# Designing a minibinder for a hemerythrin domain-containing protein

The target is a hemerythrin domain-containing protein from Chloracidobacterium sp.

Target sequence: MKNIIELLDLHSDLESMFLTHQRALLRFEFPKALELLNDYERCLLVHMQDEENILIPIYEQQAVVERGGNARLLLDDHKRMCNILELFKEQIELLTTDDEPDTRLLMLLDREAFYKRLCTHHDMREQQYLYPKLDAILSDEEKAALLGRITTDFEIEAT

Starting binder: SDEDEILMLLSQINQVRDELLEKLQDNNPGLDIEDDEEMEGFFDSILKNPDEEALKLIEEAAKKIIKLRIKIYIIIKRR

Co-folded model of the target and the binder:
């Protein structure tokens, strides 16, 4: 990995993990769906922590940023994503013991669609502002050092 | 497959949501549709002091979403 913009490949990996979780929900495999959501969340938290600890501080320090690219918005997105995932875990635990899960599953899937929309808009904000700005201001040597500190190989659980 | 059909219908719900928010922003240029607190305040203000044009847009989107949810529920139920 040579440029910061290539971190978008990690977003694809995370999206694939979330989809694997969703397929377990659709198959009514609720304990497995919860396990898969926990695996997704673990990898997501590592990625968000790398951005918050390594990338965002440099981004904030180096420039006045345009509307839509404010670091506060990136941090707000991360917080909302974490909070929503906690709600999903609670609902999946309830699904595990629900004799008639159809309505609760529909409601959860709808809220998961909203979550995926949030992720898409967040990923677009990083693609438009965070990653390109860092690629423009950092030398090849600085990018290599930062990318060496970032987790770039998630272990994707089998479905 | 049924799984693929449900996932596609969920994606269509998101498309309806995005289209609604874009239309609301077109009619309210100062509105930041990416700010959840601002959007909650906007919807609350519409409920208290109805904006006929915004209500029509919301109603049209709601009808589309309800139809999509019914389709998803039917697929879930036939499992």
């Amino acid at each position: 990995m040579k440029n910061i913009i290539e971190l978008l490949d990690l977003h694809s990996d995370l999206e694939s993990m979330f989809l694997t979780h969703q397929r377990a929900l659709l198959r009514f495999e609720f304990p497995k769906a919860l396990e898969l959501l926990n695996d997704y969340e673990r990898c997501l938290l590592v990625h968000m922590q790398d951005e918050e600890n390594i990338l965002i501080p440099i981004y904030e320090q180096q420039a006045v940023v345009e509307r839509g690219g404010n670091a506060r918005l990136l941090l707000d997105d991360h917080k909302r994503m974490c909070n929503i995932l906690e709600l999903f875990k609670e609902q999946i635990e309830l699904l595990t013991t629900d004799d008639e899960p159809d309505t609760r599953l529909l409601m959860l899937l709808d809220r998961e669609a909203f979550y995926k929309r949030l992720c898409t808009h967040h990923d677009m904000r990083e693609q438009q502002y965070l990653y390109p700005k860092l690629d423009a201001i950092l030398s090849d040597e600085e990018k290599a050092a930062l990318l060496g500190r970032i987790t770039t190989d998630f272990e994707i659980e089998a479905t | 497959s049924d799984e693929d059909e449900i996932l596609m219908l969920l994606s269509q719900i998101n498309q309806v949501r995005d289209e609604l928010l874009e239309k609301l922003q077109d009619n309210n240029p100062g509105l930041d549709i990416e700010d959840d607190e601002e959007m909650e305040g906007f919807f609350d203000s519409i409920l208290k002091n109805p904006d006929e044009e915004a209500l029509k847009l919301i109603e049209e989107a709601a009808k589309k979403i309800i139809k999509l949810r019914i389709k998803i529920y039917i697929i879930i139920k036939r499992r």

All structures and binding effects described here are computed predictions, not laboratory measurements.

1. With E34V/K77A, the binder is predicted to rank alongside the starting design, which remains the current lead. The binder's loop residue 34 leaves target H121, and trimming K77 in helix 3 removes a salt bridge to target D102. Binder D32, D35 and E38 form new bridges to target arginines, perhaps offsetting these losses and that of binder D36's bridge to target R80.

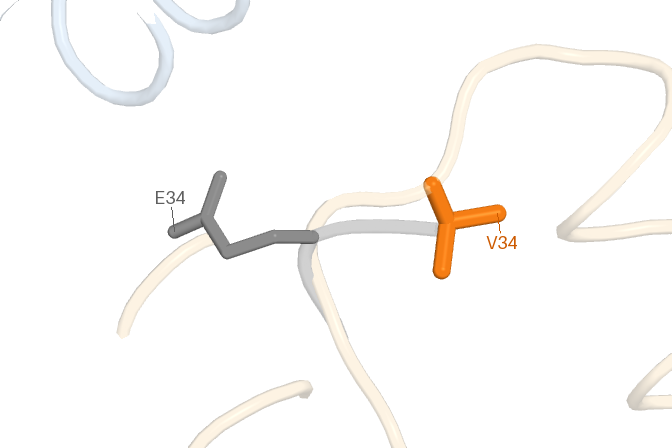
E34V, with the old binder laid onto the new pose, old side chain gray and new orange; target residues, blue in other close-ups, are too distant to draw. In every panel, a dashed line is a polar contact in that particular model; only those that persist from model to model count as bonds in the text.

2. Under I6M/R79A, predicted affinity goes down, and the lead stands. M6 in helix 1 rests against target L26 as isoleucine did. At the binder's tail, A79 still meets target F28 but cannot make arginine's hydrogen bond to the backbone of target R27, a plausible source of the loss.

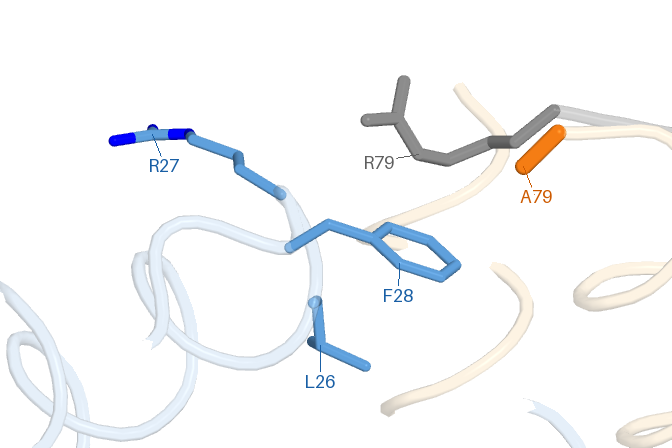
R79A beside target L26, R27 and F28.

3. L7F/Y73H/I76M is a large predicted loss for binding and is dropped. F7 in helix 1 keeps target L19 and L26 and also reaches Q22 and R23. In helix 3, H73 loses target D102, while M76 retains isoleucine's partners. The contacts explain little of so large a decline.

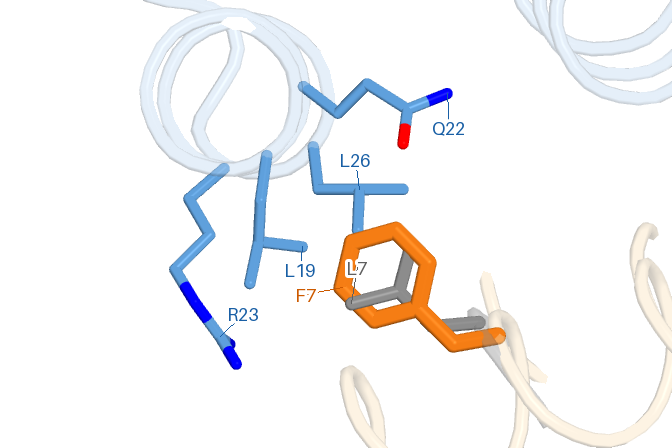
L7F among target L19, Q22, R23 and L26.

4. Our calculations indicate that E3R/D18W/E34A strongly disfavors complex formation, and the variant is discarded. No reliable pose emerges. In the lead, helix 1 pairs E3 with target R23 and R27, and D18 with target R117. Reversing one charge and removing the other probably undermines this attraction.

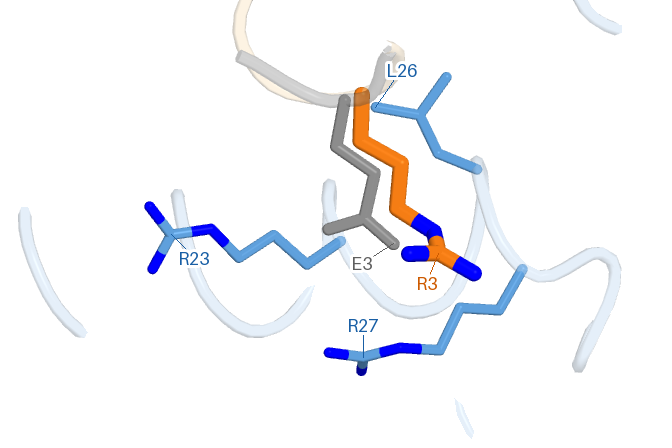
E3R with target R23, L26 and R27.

5. The computed effect of D36F/R69H on binding is favorable, and this variant becomes the current lead. F36 in helix 2 gives up a salt bridge but still lies against target R80, whose long side chain can support a ring. H69 in helix 3 exchanges a salt bridge to target D110 for a hydrogen bond and adds packing against target L106. Either edit could supply the gain.

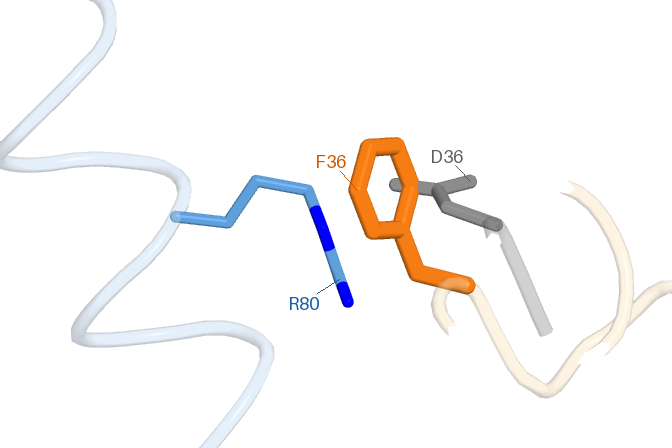
D36F beside target R80.

6. With L10F/R17W/I76L, the binder is expected to rank far below the current lead, which is kept. In helix 1, F10 adds contact with target D110, but W17 loses both the salt bridge to that aspartate and packing against target F114. L76 retains only target L106. The missing charge pair is a reasonable suspect, though no edit is isolated.

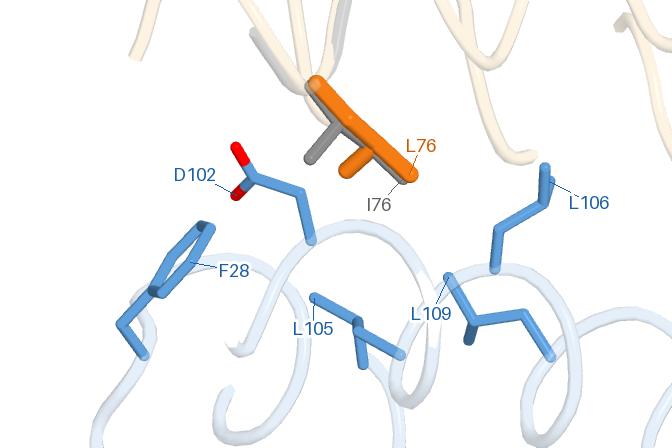
I76L near target F28, D102, L105, L106 and L109.

7. Under L7A/G30N/I72T, predicted affinity falls sharply, and the lead is unchanged. The variant cannot be placed with confidence. In the lead, L7 covers target L19 and L26, and I72 in helix 3 covers target L106. Smaller or more polar replacements would shield these leucines less well, and N30 may also restrict a loop.

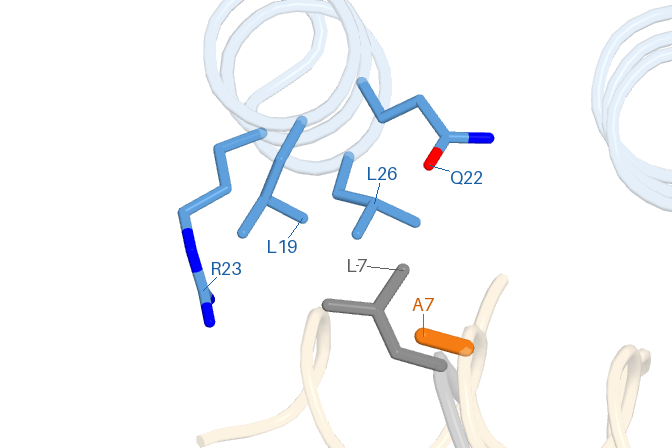
L7A, laid onto the earlier design's pose, with target L19, Q22, R23 and L26.

8. E34D/I75L is binding-neutral in the model and is not adopted. The shorter D34 keeps its backbone hydrogen bond to target R125 but loses the bond to target H121. Position 75 in helix 3 has no lasting partner with either side chain, consistent with the lack of change.

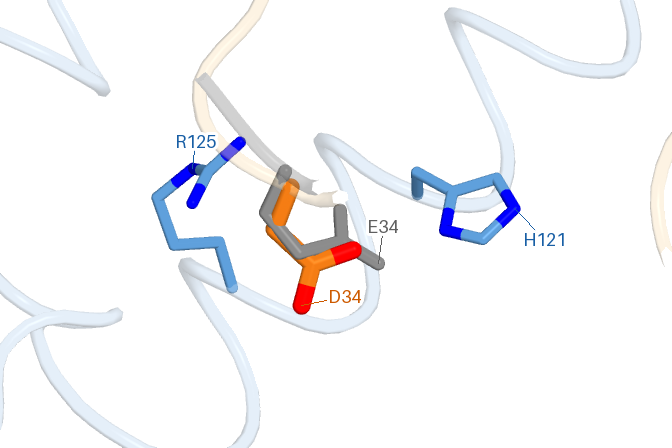
E34D beside target H121 and R125.

9. Calculations indicate that E3Y/I13H/G30Q strongly disfavors association, so the lead stays. The binding pose is uncertain. The binder's I13 and G30 only graze the target in the lead, whereas E3 bridges target R23 and R27. Tyrosine lacks the charge for that role, which may contribute.

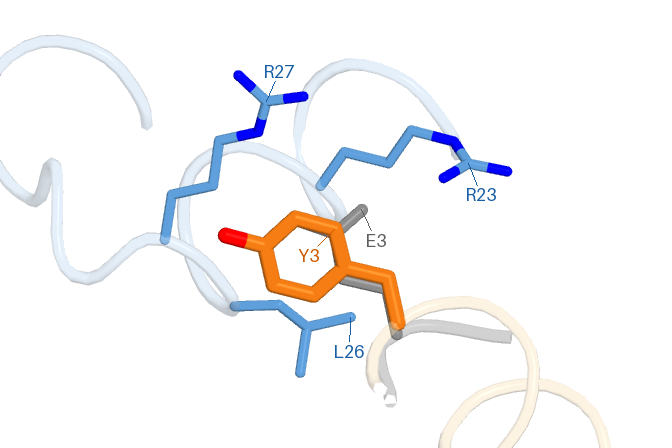
E3Y with target R23, L26 and R27.

10. The predicted effect of L7E/D18E/E37K is strongly unfavorable, and the edits are set aside. Again there is no dependable pose. E18 preserves its charge, and K37 could ease repulsion from target D76. The likeliest problem is E7, which would press a carboxylate against target L19 and L26.

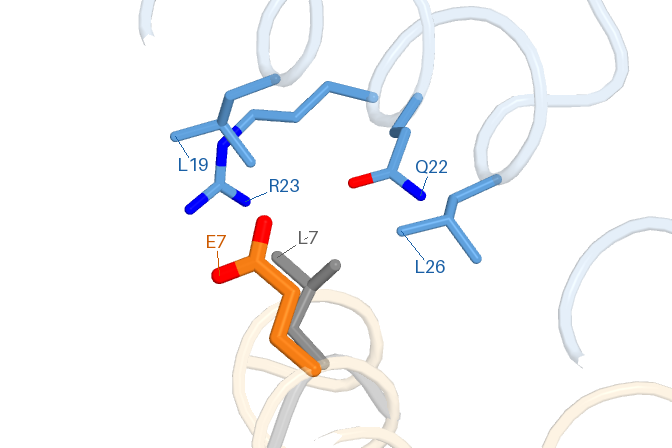
L7E, laid onto the earlier design's pose, among target L19, Q22, R23 and L26.

11. With D4E/L10F, the binder likely ranks below the current lead in predicted binding and does not replace it. E4 preserves the bridge to target R23. F10 keeps target L109 and A113 and adds D110, but binder R17, H69 and I76 lose packing against target F114, L106 and L105, respectively. The bulkier ring may hold the surfaces apart.

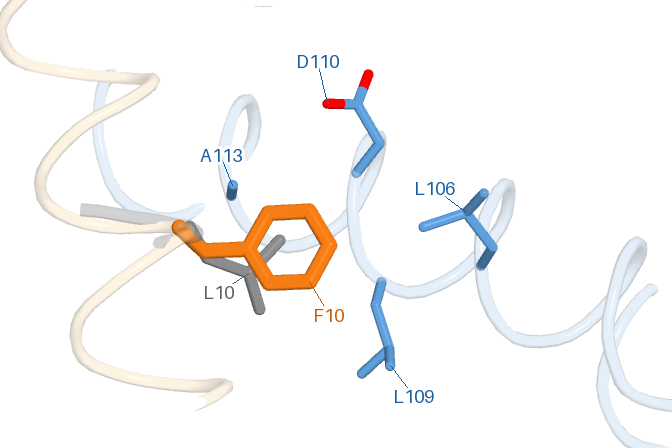
L10F near target L106, L109, D110 and A113.

12. Under F36D/E37K/H69Y, modelled affinity declines, and the lead holds. D36 recovers its bridge to target R80 but sits near target D77. K37 pairs with target D76 but approaches target R72. Each attraction thus brings a repulsion. Y69 still hydrogen-bonds to target D110 but loses L106, which may add to the cost.

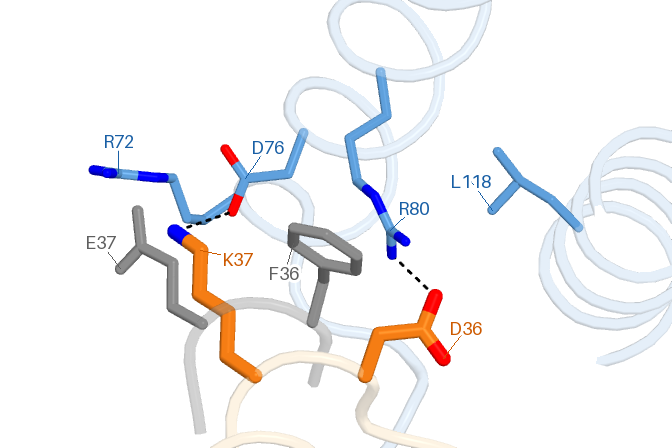
F36D/E37K with target R72, D76, R80 and L118.

13. L7I/N14Q/L21D is a large computed loss and is not kept. I7 retains target L19 and L26, and D21 gains a salt bridge to target R117. However, Q14 loses asparagine's packing and hydrogen bond at the backbone of target A113. That site may need the shorter amide, although branching at position 7 could also matter.

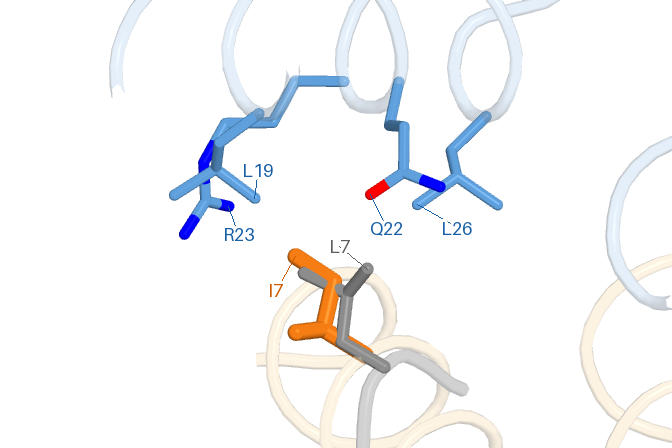
L7I among target L19, Q22, R23 and L26.

14. Our calculations indicate that L21A/E34D/I76L favors complex formation, and the variant becomes the current lead. A21 remains peripheral, and D34 hydrogen-bonds to target H121 and R125. L76 keeps target F28, L105 and L106 while leaving the charged D102. Binder F36 now reaches target R117 and H121, and binder R17 adds a bond to the backbone of target D110. E34D and I76L appeared in rounds 8 and 6 without a gain, so the combination may matter, perhaps with the smaller A21 allowing a closer fit.

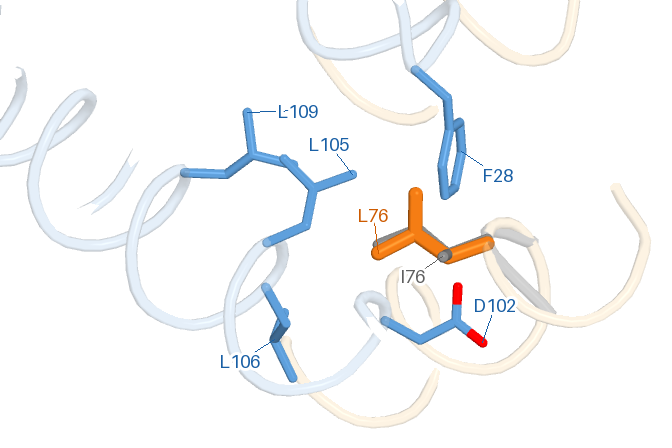
I76L with target F28, D102, L105, L106 and L109.

15. The modelled effect of I13V/E40Y/L76V is unfavorable, leaving the lead in place. Y40 in helix 2 loses the bridge to target R80. V76 meets target D102 instead of F28, L105 and L106, suggesting that valine is too short for this hydrophobic patch. The contacts that binder R17 and F36 gained in round 14 also disappear.

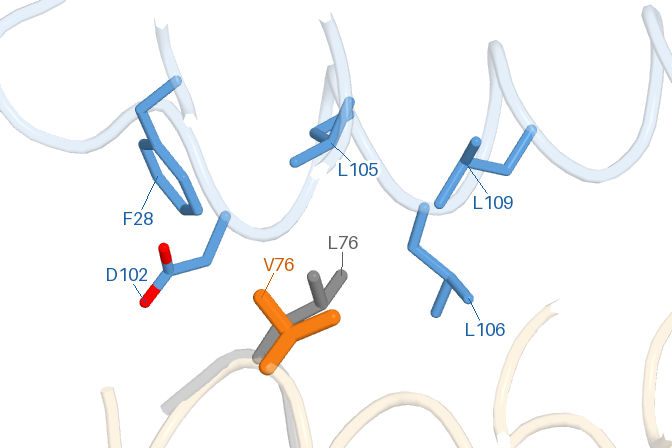
L76V near target F28, D102, L105, L106 and L109.

16. With L10K/R17Y/I72F, the binder is predicted to rank far below the current lead, which is retained. No trustworthy pose is found. K10 would bring a charge against the nonpolar target L109 and A113, Y17 cannot form a salt bridge with target D110, and F72 may crowd target L106.

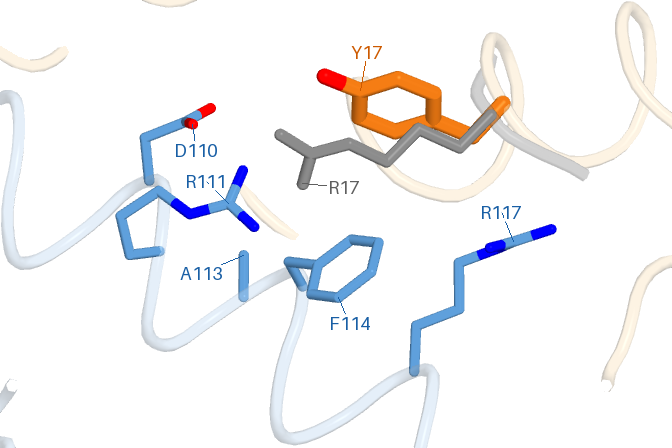
R17Y, laid onto the earlier design's pose, with target D110, R111, A113, F114 and R117.

17. Under E3K/L10R, expected affinity drops steeply, and both edits are discarded. The pose is unresolved, but the lead suggests two mismatches: K3 would face the like charges of target R23 and R27, and R10 would bury a charge against target L109 and A113.

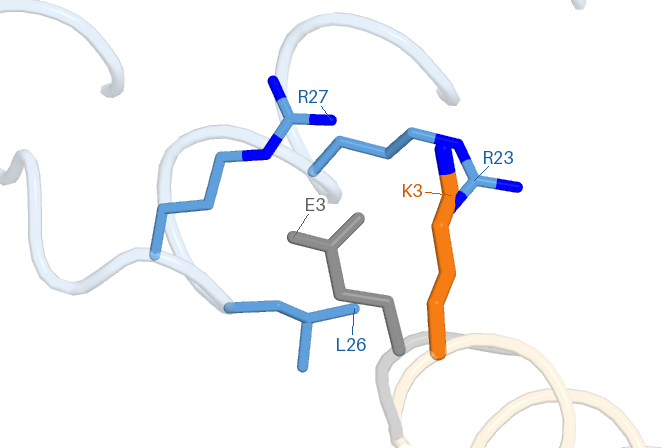
E3K, laid onto the earlier design's pose, beside target R23, L26 and R27.

18. E3L/R79W is a predicted loss for binding, and the lead continues. L3 still touches target L26 but forfeits the bridges to R23 and R27. W79 makes no stable contact, whereas arginine lay against target F28 and bonded to the backbone of L26. Hydrophobic bulk apparently does not replace these polar links.

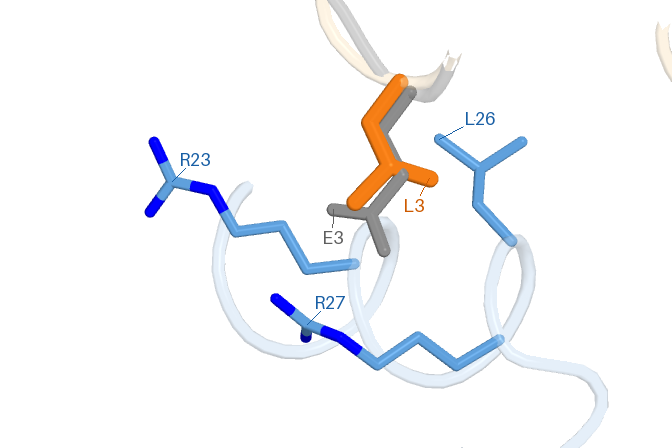
E3L with target R23, L26 and R27.

19. Calculations indicate that R17M/D18Y/D35I strongly disfavors the complex, and it is not adopted. M17 disengages, Y18 trades its bridge to target R117 for packing on F114 and R117, and loop residue I35 loses the bridge to target R72. The binder shifts, and its L7 and L10 leave target L19 and A113. The charge pairs probably help hold helix 1 in register.

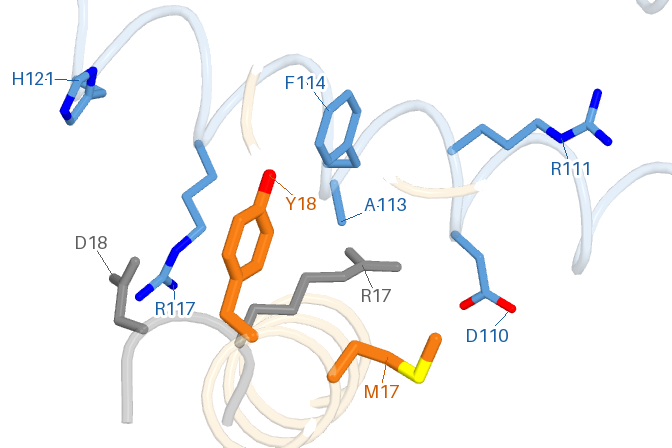
R17M/D18Y with target D110, R111, A113, F114, R117 and H121.

The best design overall comes from round 14 and carries L21A/E34D/D36F/R69H/I76L. It is predicted to bind far better than the starting design, with a confidently modelled interface.

Final binder: SDEDEILMLLSQINQVRDELAEKLQDNNPGLDIDDFEEMEGFFDSILKNPDEEALKLIEEAAKKIIKLHIKIYIILKRR

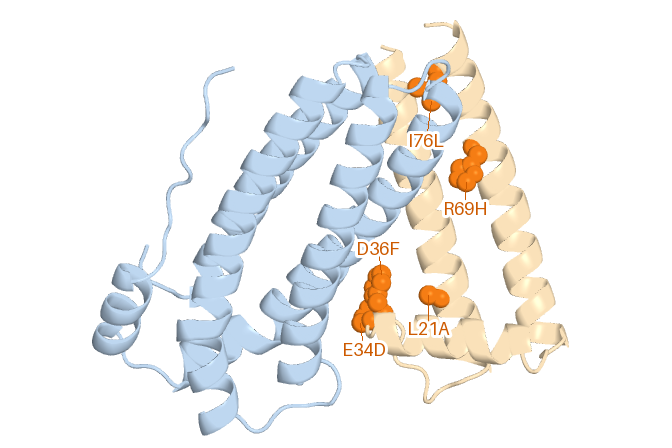
The final complex, target pale blue and binder pale orange, with side chains that differ from the start shown as orange spheres.

The predictions favor medium-sized aliphatic side chains against this target's nonpolar patches: binder L7 on target L19 and L26, L10 on L109 and A113, I72 on L106, and L76 on F28, L105 and L106. An aromatic suits binder position 36, where phenylalanine lies among target R80, F114, R117, L118 and H121.

Around these patches, they favor complementary charges: binder E3 and D4 facing target R23, with E3 also reaching R27, then R17 facing D110, D18 facing R117, D35 facing R72 and E40 facing R80. Hydrogen bonds from binder N14, D34, H69 and R79 complete the fit.

Because the edits come in groups, individual preferences remain inferences. The predictions argue against charges or aromatic rings at binder positions 7 and 10, shorter side chains at 7 and 76, a positive charge at 3, and replacing the charged residues at 3, 17 or 79 with hydrophobic ones.